The starting design is an 84-residue minibinder directed at a MazG nucleotide pyrophosphohydrolase domain-containing protein from Clostridium. All structures and effects on binding described here are computed, and none has been tested experimentally.

Target sequence, possibly one domain of the protein: MAGKVDLSISEMLEMSHKLWEKHKDTWSPMEPTHGKISILYMIEEIGEAIAIIKKKTEDGIMNDPKIRERFIEELGDVLMYYSDTLNRF

Starting binder sequence: HLRFLSPEQSAEEIVSILEFFLALSPEIFRAQLKRIYRELRREAKRDPEKRRKLERVVELVGRLARENGVDQDEVAREGRRALQ

This is the structural model for those sequences.
């Protein structure tokens, strides 16, 4: 499913759960016990995005394609761990 | 961070992660594709098995892009760059 303008949170969570199913031999069991690490990883990625803002500023993110790419990268990671967290709790 | 990647993952597992990012947006997909290719290229530098995995990932990503109507020229360029 290519990127959608109106992807619902429910659809994102469903895709995230299917992703986990594909990786269940290497990723931790889909259980609340393992949800703490997912939210900690999400917080770490938010911190990386904040670091980019502090170091490069809003102007850097808006005007330098490479800085913007790194910022988008971190926020993509945030969405992955957000989805995984919700699926485990 | 690449906490969702590990050396023991198959090419198909890695591509499934990129498929998730593609579903979020093409922009996220492109950023993550470049990051993932850098890591896989690093792993493949002195390891023929990892080189073969990278080649398989590039093939599968090309198929994914075609099936989803993503900018195939850009994806092809990133694949060629990863294999240099």
């Amino acid at each position: 499913m290519a990127g959608k303008v109106d992807l619902s949170i429910s659809e994102m969570l469903e895709m995230s759960h299917k992703l986990w199913e594909k990786h269940k031999d290497t990723w931790s069991p889909m259980e609340p016990t393992h949800g703490k690490i997912s939210i900690l990883y999400m917080i770490e990625e938010i911190g990386e995005a904040i670091a980019i803002i502090k170091k490069k500023t809003e102007d850097g993110i808006m005007n330098d394609p490479k800085i913007r790419e790194r910022f988008i990268e971190e926020l993509g990671d945030v969405l992955m761990y957000y989805s995984d967290t919700l699926n485990r709790f | 961070h690449l906490r969702f990647l590990s050396p023991e993952q198959s090419a198909e597992e890695i591509v499934s992660i990129l498929e998730f990012f593609l579903a979020l947006s093409p922009e996220i997909f492109r950023a993550q594709l470049k990051r993932i290719y850098r890591e896989l290229r690093r792993e493949a530098k002195r390891d023929p098995e990892k080189r073969r995995k990278l080649e398989r990932v590039v093939e599968l990503v090309g198929r994914l892009a075609r099936e989803n109507g993503v900018d195939q020229d850009e994806v092809a360029r990133e694949g060629r760059r990863a294999l240099q």

The binder lies against a mostly helical surface. Its Phe20, Phe21 and Leu24 in helix 1 and Ile28 in helix 2 cover a hydrophobic patch that includes the target's Met12, Met15, Leu19, Ile72, Leu79 and Met80. The early part of helix 1 meets target His23 and Trp27, while Gln32, Lys34 and Arg35 in helix 2 face the target's acidic Glu69, Glu73 and Asp77. The binder's N-terminal loop reaches target Tyr41, Glu44, Glu48 and Met80.

## Design 1: L24K

Binder Leu24, in helix 1, rests against the target's Met12 and Leu79. With L24K, the design is expected to be a much weaker binder than the start. Modeling finds no reliable placement for it, so its contacts are unknown. Lysine probably brings a charge into a hydrophobic site that has no partner to compensate for it.

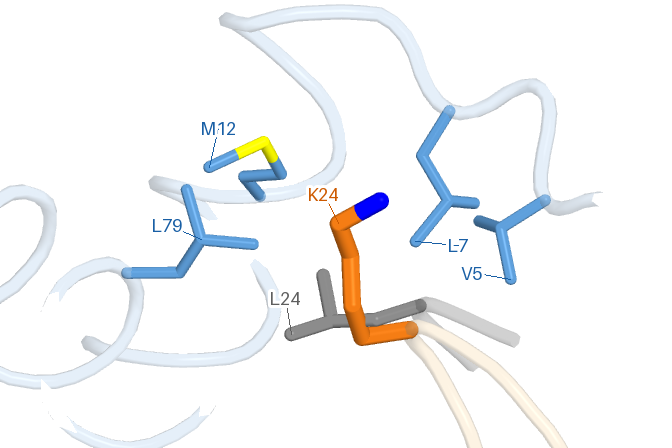
L24K near target Met12 and Leu79, with the old side chain in gray, the new one in orange and target residues in blue. The close-ups each come from a single predicted structure, whose polar contacts are dashed; some don't hold up in repeat predictions, and the text doesn't count them.

## Design 2: L2N

L2N replaces a leucine in the binder's N-terminal loop that has no lasting contact with the target. The result is expected to be a stronger binder and becomes the best design so far. Asn2 lies against target Tyr41, hydrogen-bonds to Glu44 and makes a backbone hydrogen bond with Tyr81. Binder Phe4 also engages Tyr81, Arg3 trades Tyr41 and Glu44 for Glu73, and Gln9 releases His23. A small polar residue seems to let the whole loop settle more favorably.

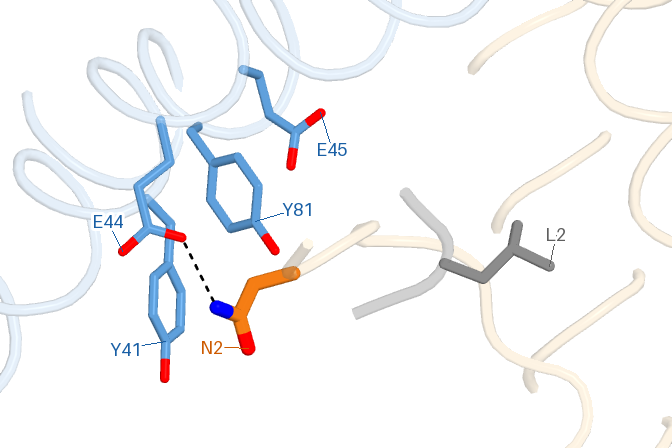
L2N near target Tyr41, Glu44 and Tyr81, with the old binder laid onto the new pose.

## Design 3: L24F

L24F puts an aromatic ring in place of the binder leucine that touches target Met12 and Leu79. A much weaker binder than the best design so far is expected. Phe24 keeps these neighbors and adds target Leu7, so the contacts alone do not explain the drop. Taken with L24K, this suggests that the site needs leucine's shape as well as its hydrophobicity.

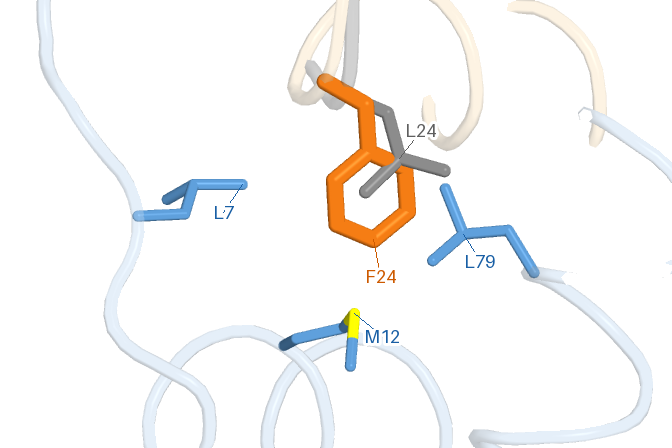
L24F among target Leu7, Met12 and Leu79.

## Design 4: S16V

Binder Ser16, in helix 1, hydrogen-bonds to target His23. The S16V design is expected to be a far weaker binder, and its position on the target is uncertain. Valine cannot form a side-chain hydrogen bond, and its branching close to the backbone is less favorable in a helix. Either could contribute.

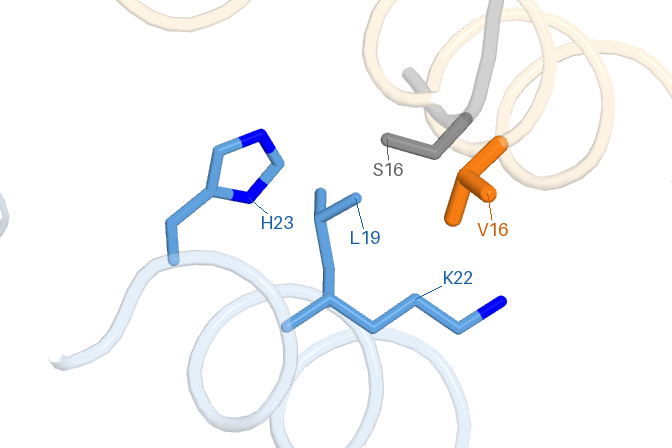
S16V beside target Leu19, Lys22 and His23.

## Design 5: E13D

E13D shortens binder Glu13, a helix 1 residue that leans on target His23 and hydrogen-bonds to Trp27. This design is expected to be a weaker binder. Asp13 still touches His23 but loses the bond to Trp27, while binder Ile17 gains contact with Met80. Since the charge is unchanged, the likely problem is the shorter reach.

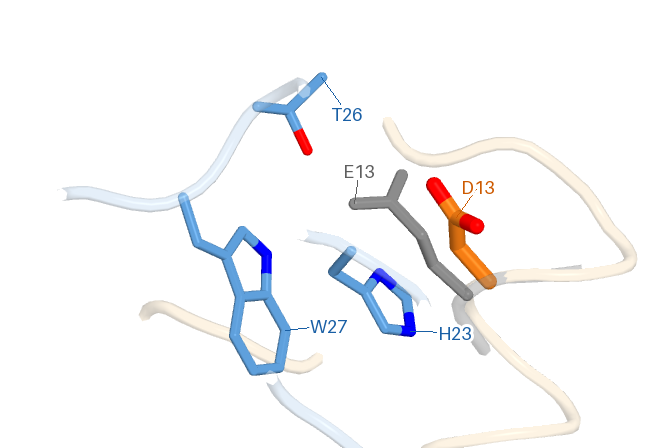
E13D with target His23, Thr26 and Trp27.

## Design 6: A31L

In helix 2, binder Ala31 sits against target Glu69 and Glu73. A31L is expected to make the design a much weaker binder, and no dependable model of the complex emerges. The helices may approach too closely here to admit a leucine.

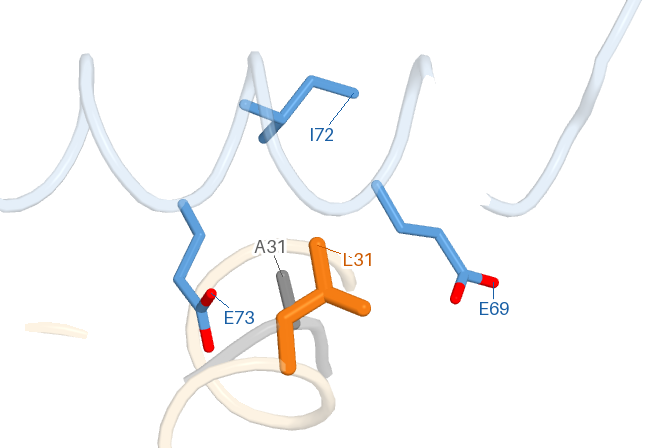
A31L facing target Glu69, Ile72 and Glu73.

## Design 7: A31Q

A31Q places a polar side chain at the same binder position, where alanine meets target Glu69 and Glu73. Again a far weaker binder is expected, with no well-defined placement. Glutamine could in principle hydrogen-bond to these acids, yet it fares as poorly as leucine, which points to size as the constraint.

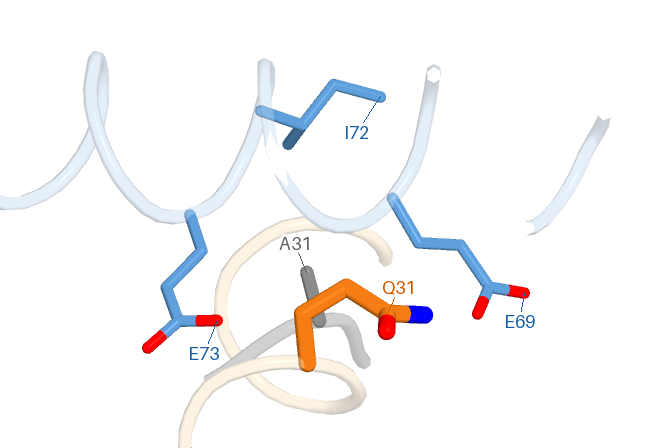
A31Q next to target Glu69, Ile72 and Glu73.

## Design 8: F4L

The binder's loop residue Phe4 touches target Trp27, Met80 and Tyr81, and makes a backbone hydrogen bond with Tyr81. With F4L, the expectation is a weaker binder. Leu4 keeps the hydrogen bond and its contacts with Trp27 and Met80, but no longer nestles against Tyr81. The broader ring probably fills this partly aromatic site better, and a new salt bridge from binder Glu19 to target Lys22 does not make up the difference.

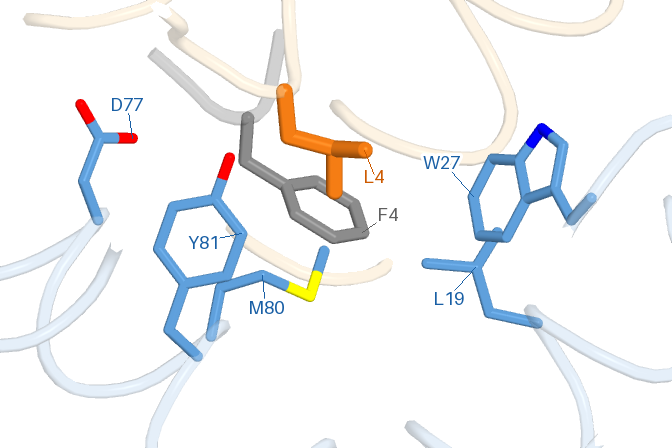
F4L among target Trp27, Met80 and Tyr81.

## Design 9: S16D

S16D puts an acid in place of the binder serine that hydrogen-bonds to target His23. It is expected to be a stronger binder and is carried forward with L2N as the best design so far. Asp16 preserves the hydrogen bond, fits against both Lys22 and His23, and forms a salt bridge with Lys22. Unlike valine, it retains a polar partner for the histidine, and pairing with the lysine likely supplies the gain.

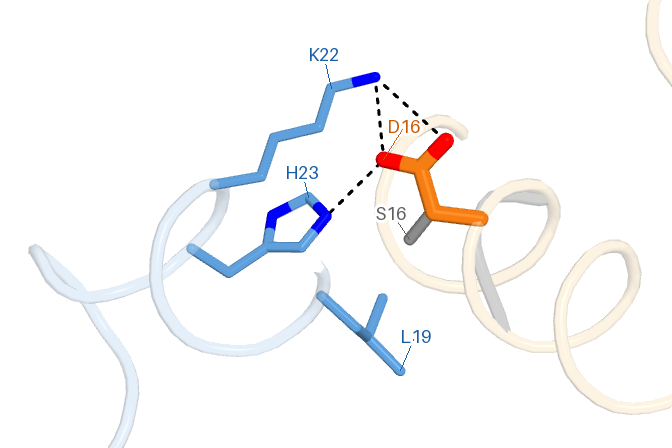
S16D beside target Leu19, Lys22 and His23.

## Design 10: E12K

Binder Glu12, in helix 1, forms a salt bridge with target Lys22 and touches His23. E12K reverses its charge, and a weaker binder is expected. Lys12 only grazes His23 and has no salt bridge, consistent with target Lys22 favoring acidic neighbors. Distant changes may also contribute: binder Asn2 loses its hold on Tyr41, Glu44 and Tyr81, and binder Arg38 comes close to the similarly charged target Arg70.

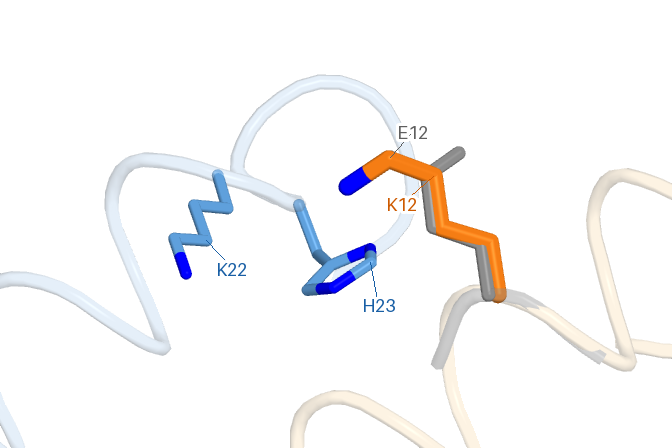
E12K near target Lys22 and His23.

## Design 11: Q9R

Q9R changes binder Gln9, in the loop before helix 1, which at this stage has no persistent target contact. The design is expected to be a stronger binder, and it becomes the best design so far, carrying L2N+S16D+Q9R. Arg9 lies against target Trp27, and binder Asn68 in helix 3 gains a hydrogen bond to the backbone of target Met1. Arginine can interact favorably with an aromatic ring, though these modest changes do not establish the cause of the gain.

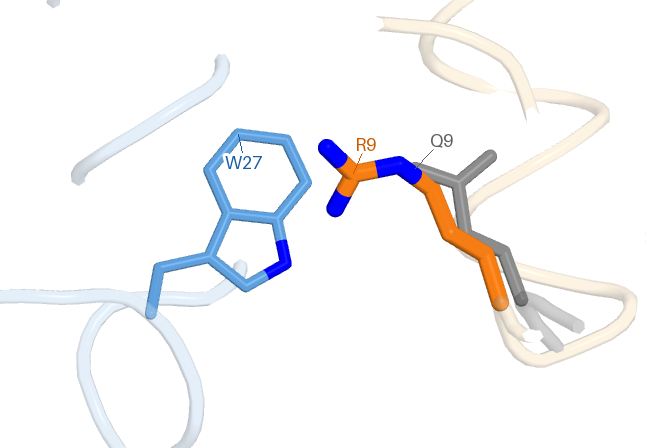
Q9R beside target Trp27.

## Design 12: R3H

The binder's loop residue Arg3 now forms salt bridges with target Glu73, Glu74 and Asp77. R3H is expected to be about as strong a binder as the best design so far, which is retained. His3 replaces the salt bridges with a hydrogen bond to Asp77. The binder also loses the links from His1 to Glu45, Arg9 to Trp27 and Asn68 to Ala2. The contacts do not explain this tolerance, although salt bridges exposed to water often contribute little net energy.

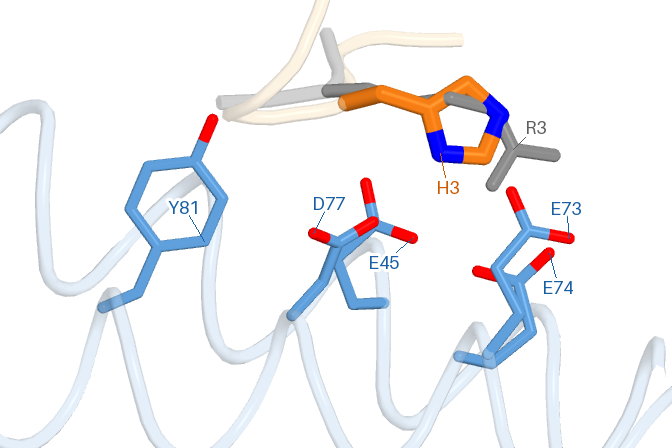
R3H near target Glu73, Glu74 and Asp77.

## Design 13: A23M

A23M lengthens binder Ala23, which touches target Met15 from helix 1. No appreciable change in binding is expected, and the mutation is not kept. Met23 maintains that contact and reaches target Met1 and Ala2, while binder Asn68 loses its hydrogen bond to Met1. Added contact with this probably mobile end of the target seems to be worth little.

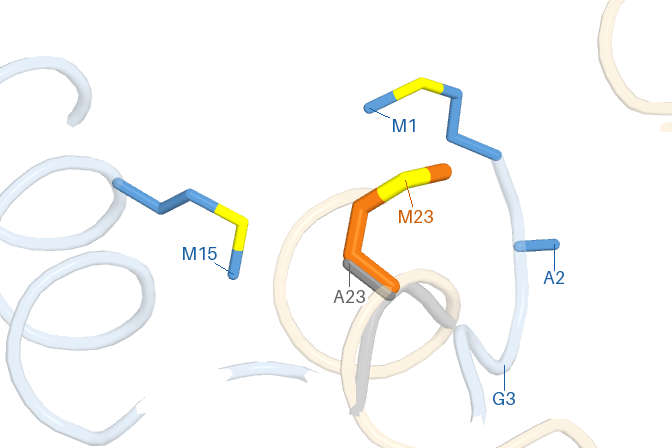
A23M with target Met1, Ala2 and Met15.

## Design 14: E13Y

Binder Glu13 now touches target His23 and Trp27 and hydrogen-bonds to Thr26 and Trp27. Introducing E13Y is expected to give a much weaker binder. Tyr13 contacts all these residues and keeps a hydrogen bond to Trp27, but loses the one to Thr26. The binder's N-terminal loop also shifts, with His1 leaving Glu48 and Asn2 moving from Tyr41 to Asp77. Together with E13D, this suggests that the site favors glutamate's combination of reach, slimness and charge.

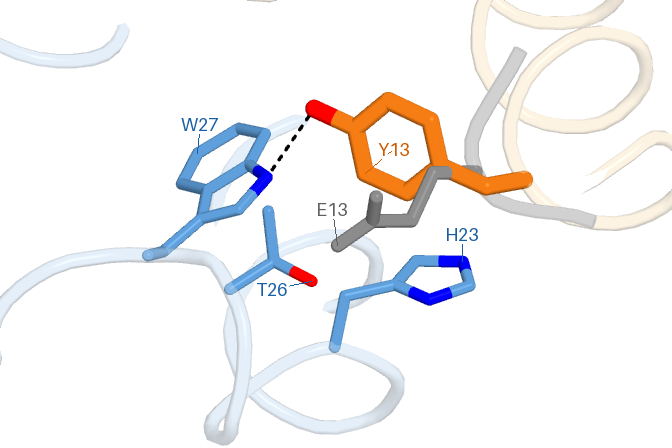
E13Y against target His23, Thr26 and Trp27.

## Design 15: I28V

In helix 2, binder Ile28 rests on target Ile72 and Gly76. I28V is expected to be neither a stronger nor a weaker binder, and isoleucine stays. Val28 touches the same residues, so the missing methyl group appears dispensable. Elsewhere, binder Gln32 gains contact with Glu73, and Arg9 again leaves Trp27 at no evident cost.

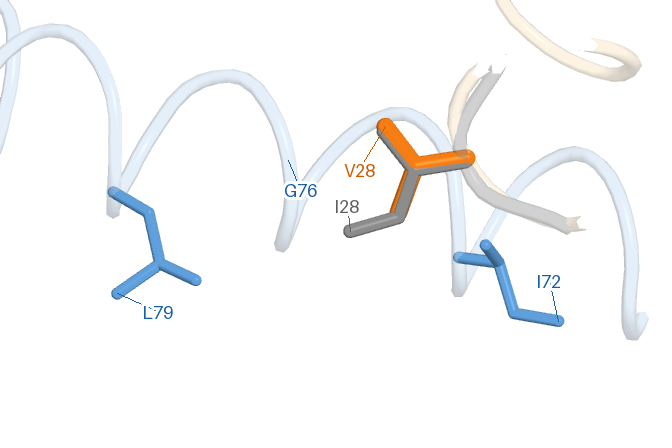
I28V near target Ile72, Gly76 and Leu79.

## Design 16: Q32M

Q32M replaces binder Gln32, a helix 2 residue that hydrogen-bonds to target Asp77 and the backbone of Glu73. The outcome is expected to be a weaker binder. Met32 lies against Glu73 and Gly76 but forms neither bond, probably leaving polar target groups without a partner. The binder's links from Arg9 to Trp27, Glu13 to Thr26 and Asn68 to Met1 also disappear.

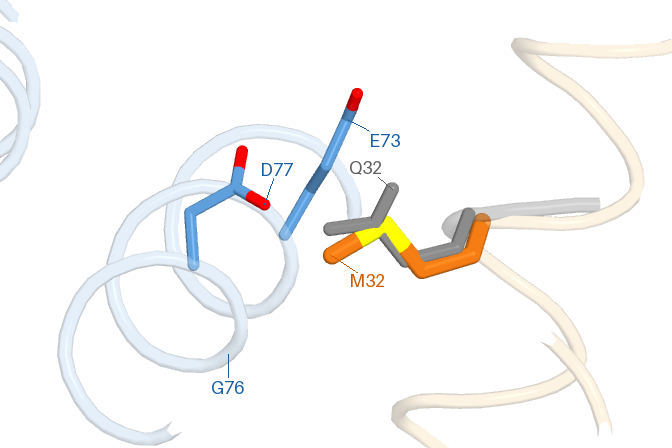
Q32M facing target Glu73, Gly76 and Asp77.

## Design 17: N2D

Binder Asn2 touches target Tyr41, hydrogen-bonds to Glu44, and makes backbone hydrogen bonds with Glu44 and Tyr81. With N2D, a binder of similar strength is expected, and the best design so far stands. Asp2 keeps Tyr41 and the bond to Tyr81 but places its negative charge near Glu44. A new salt bridge from binder Arg3 to target Glu45 may offset this. The benefit over leucine thus seems to need a small polar residue more than a bond to Glu44.

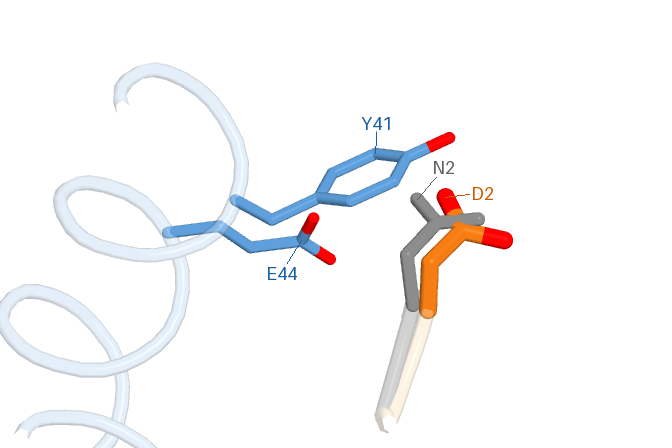
N2D beside target Tyr41 and Glu44.

## Design 18: A23N

A23N makes binder Ala23, the neighbor of target Met15, larger and polar. Expected binding is essentially unchanged, and the mutation is not adopted. Asn23 still touches Met15, while binder Asn68 loses its contacts with target Met1 and Ala2. As with A23M, the position behaves like an interface edge with room to spare.

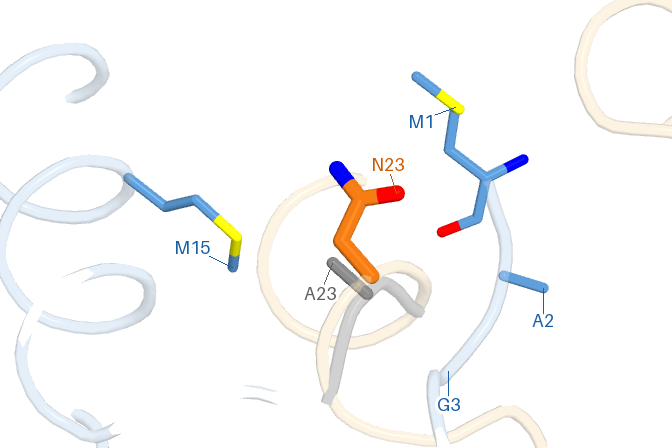
A23N with target Met1, Ala2 and Met15.

## The final design

The best design overall is design 11, with L2N+S16D+Q9R. It is expected to be a much stronger binder than the start, and its interface is modeled with confidence.

Final binder sequence: HNRFLSPERSAEEIVDILEFFLALSPEIFRAQLKRIYRELRREAKRDPEKRRKLERVVELVGRLARENGVDQDEVAREGRRALQ

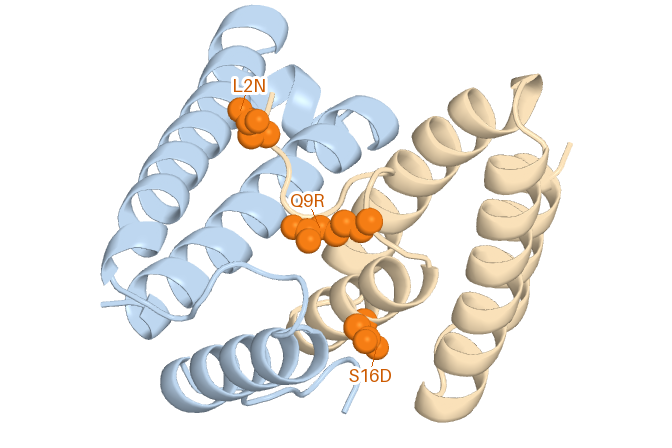
The whole final complex, with the target in pale blue, the binder in pale orange and the side chains that differ from the start as orange spheres.

## What the target wants

The predictions favor a closely fitted hydrophobic center. Binder Leu24 suits target Met12 and Leu79, where both lysine and phenylalanine are strongly disfavored. Binder Phe20 and Phe21 cover much of the remaining patch, though neither is varied here. Position 28 accepts isoleucine or valine, while position 31 appears to need a side chain as small as alanine.

Around this center, the predictions favor specific polar partners. Binder Glu12 and Asp16 complement target Lys22 and His23, Glu13 reaches Thr26 and Trp27, and Gln32 bonds to Asp77 and the Glu73 backbone. In the binder's N-terminal loop, the favored choices are asparagine or aspartate at position 2, phenylalanine at 4 and arginine at 9, although Arg9's contact with Trp27 comes and goes. Positions 3 and 23 tolerate the substitutions tried.

The changes to avoid, according to these models, are charge or extra bulk at binder position 24, larger side chains at 31, a positive charge at 12, a shorter or aromatic residue at 13, loss of the ring at 4, and nonpolar replacements for the hydrogen-bonding residues at 16 and 32.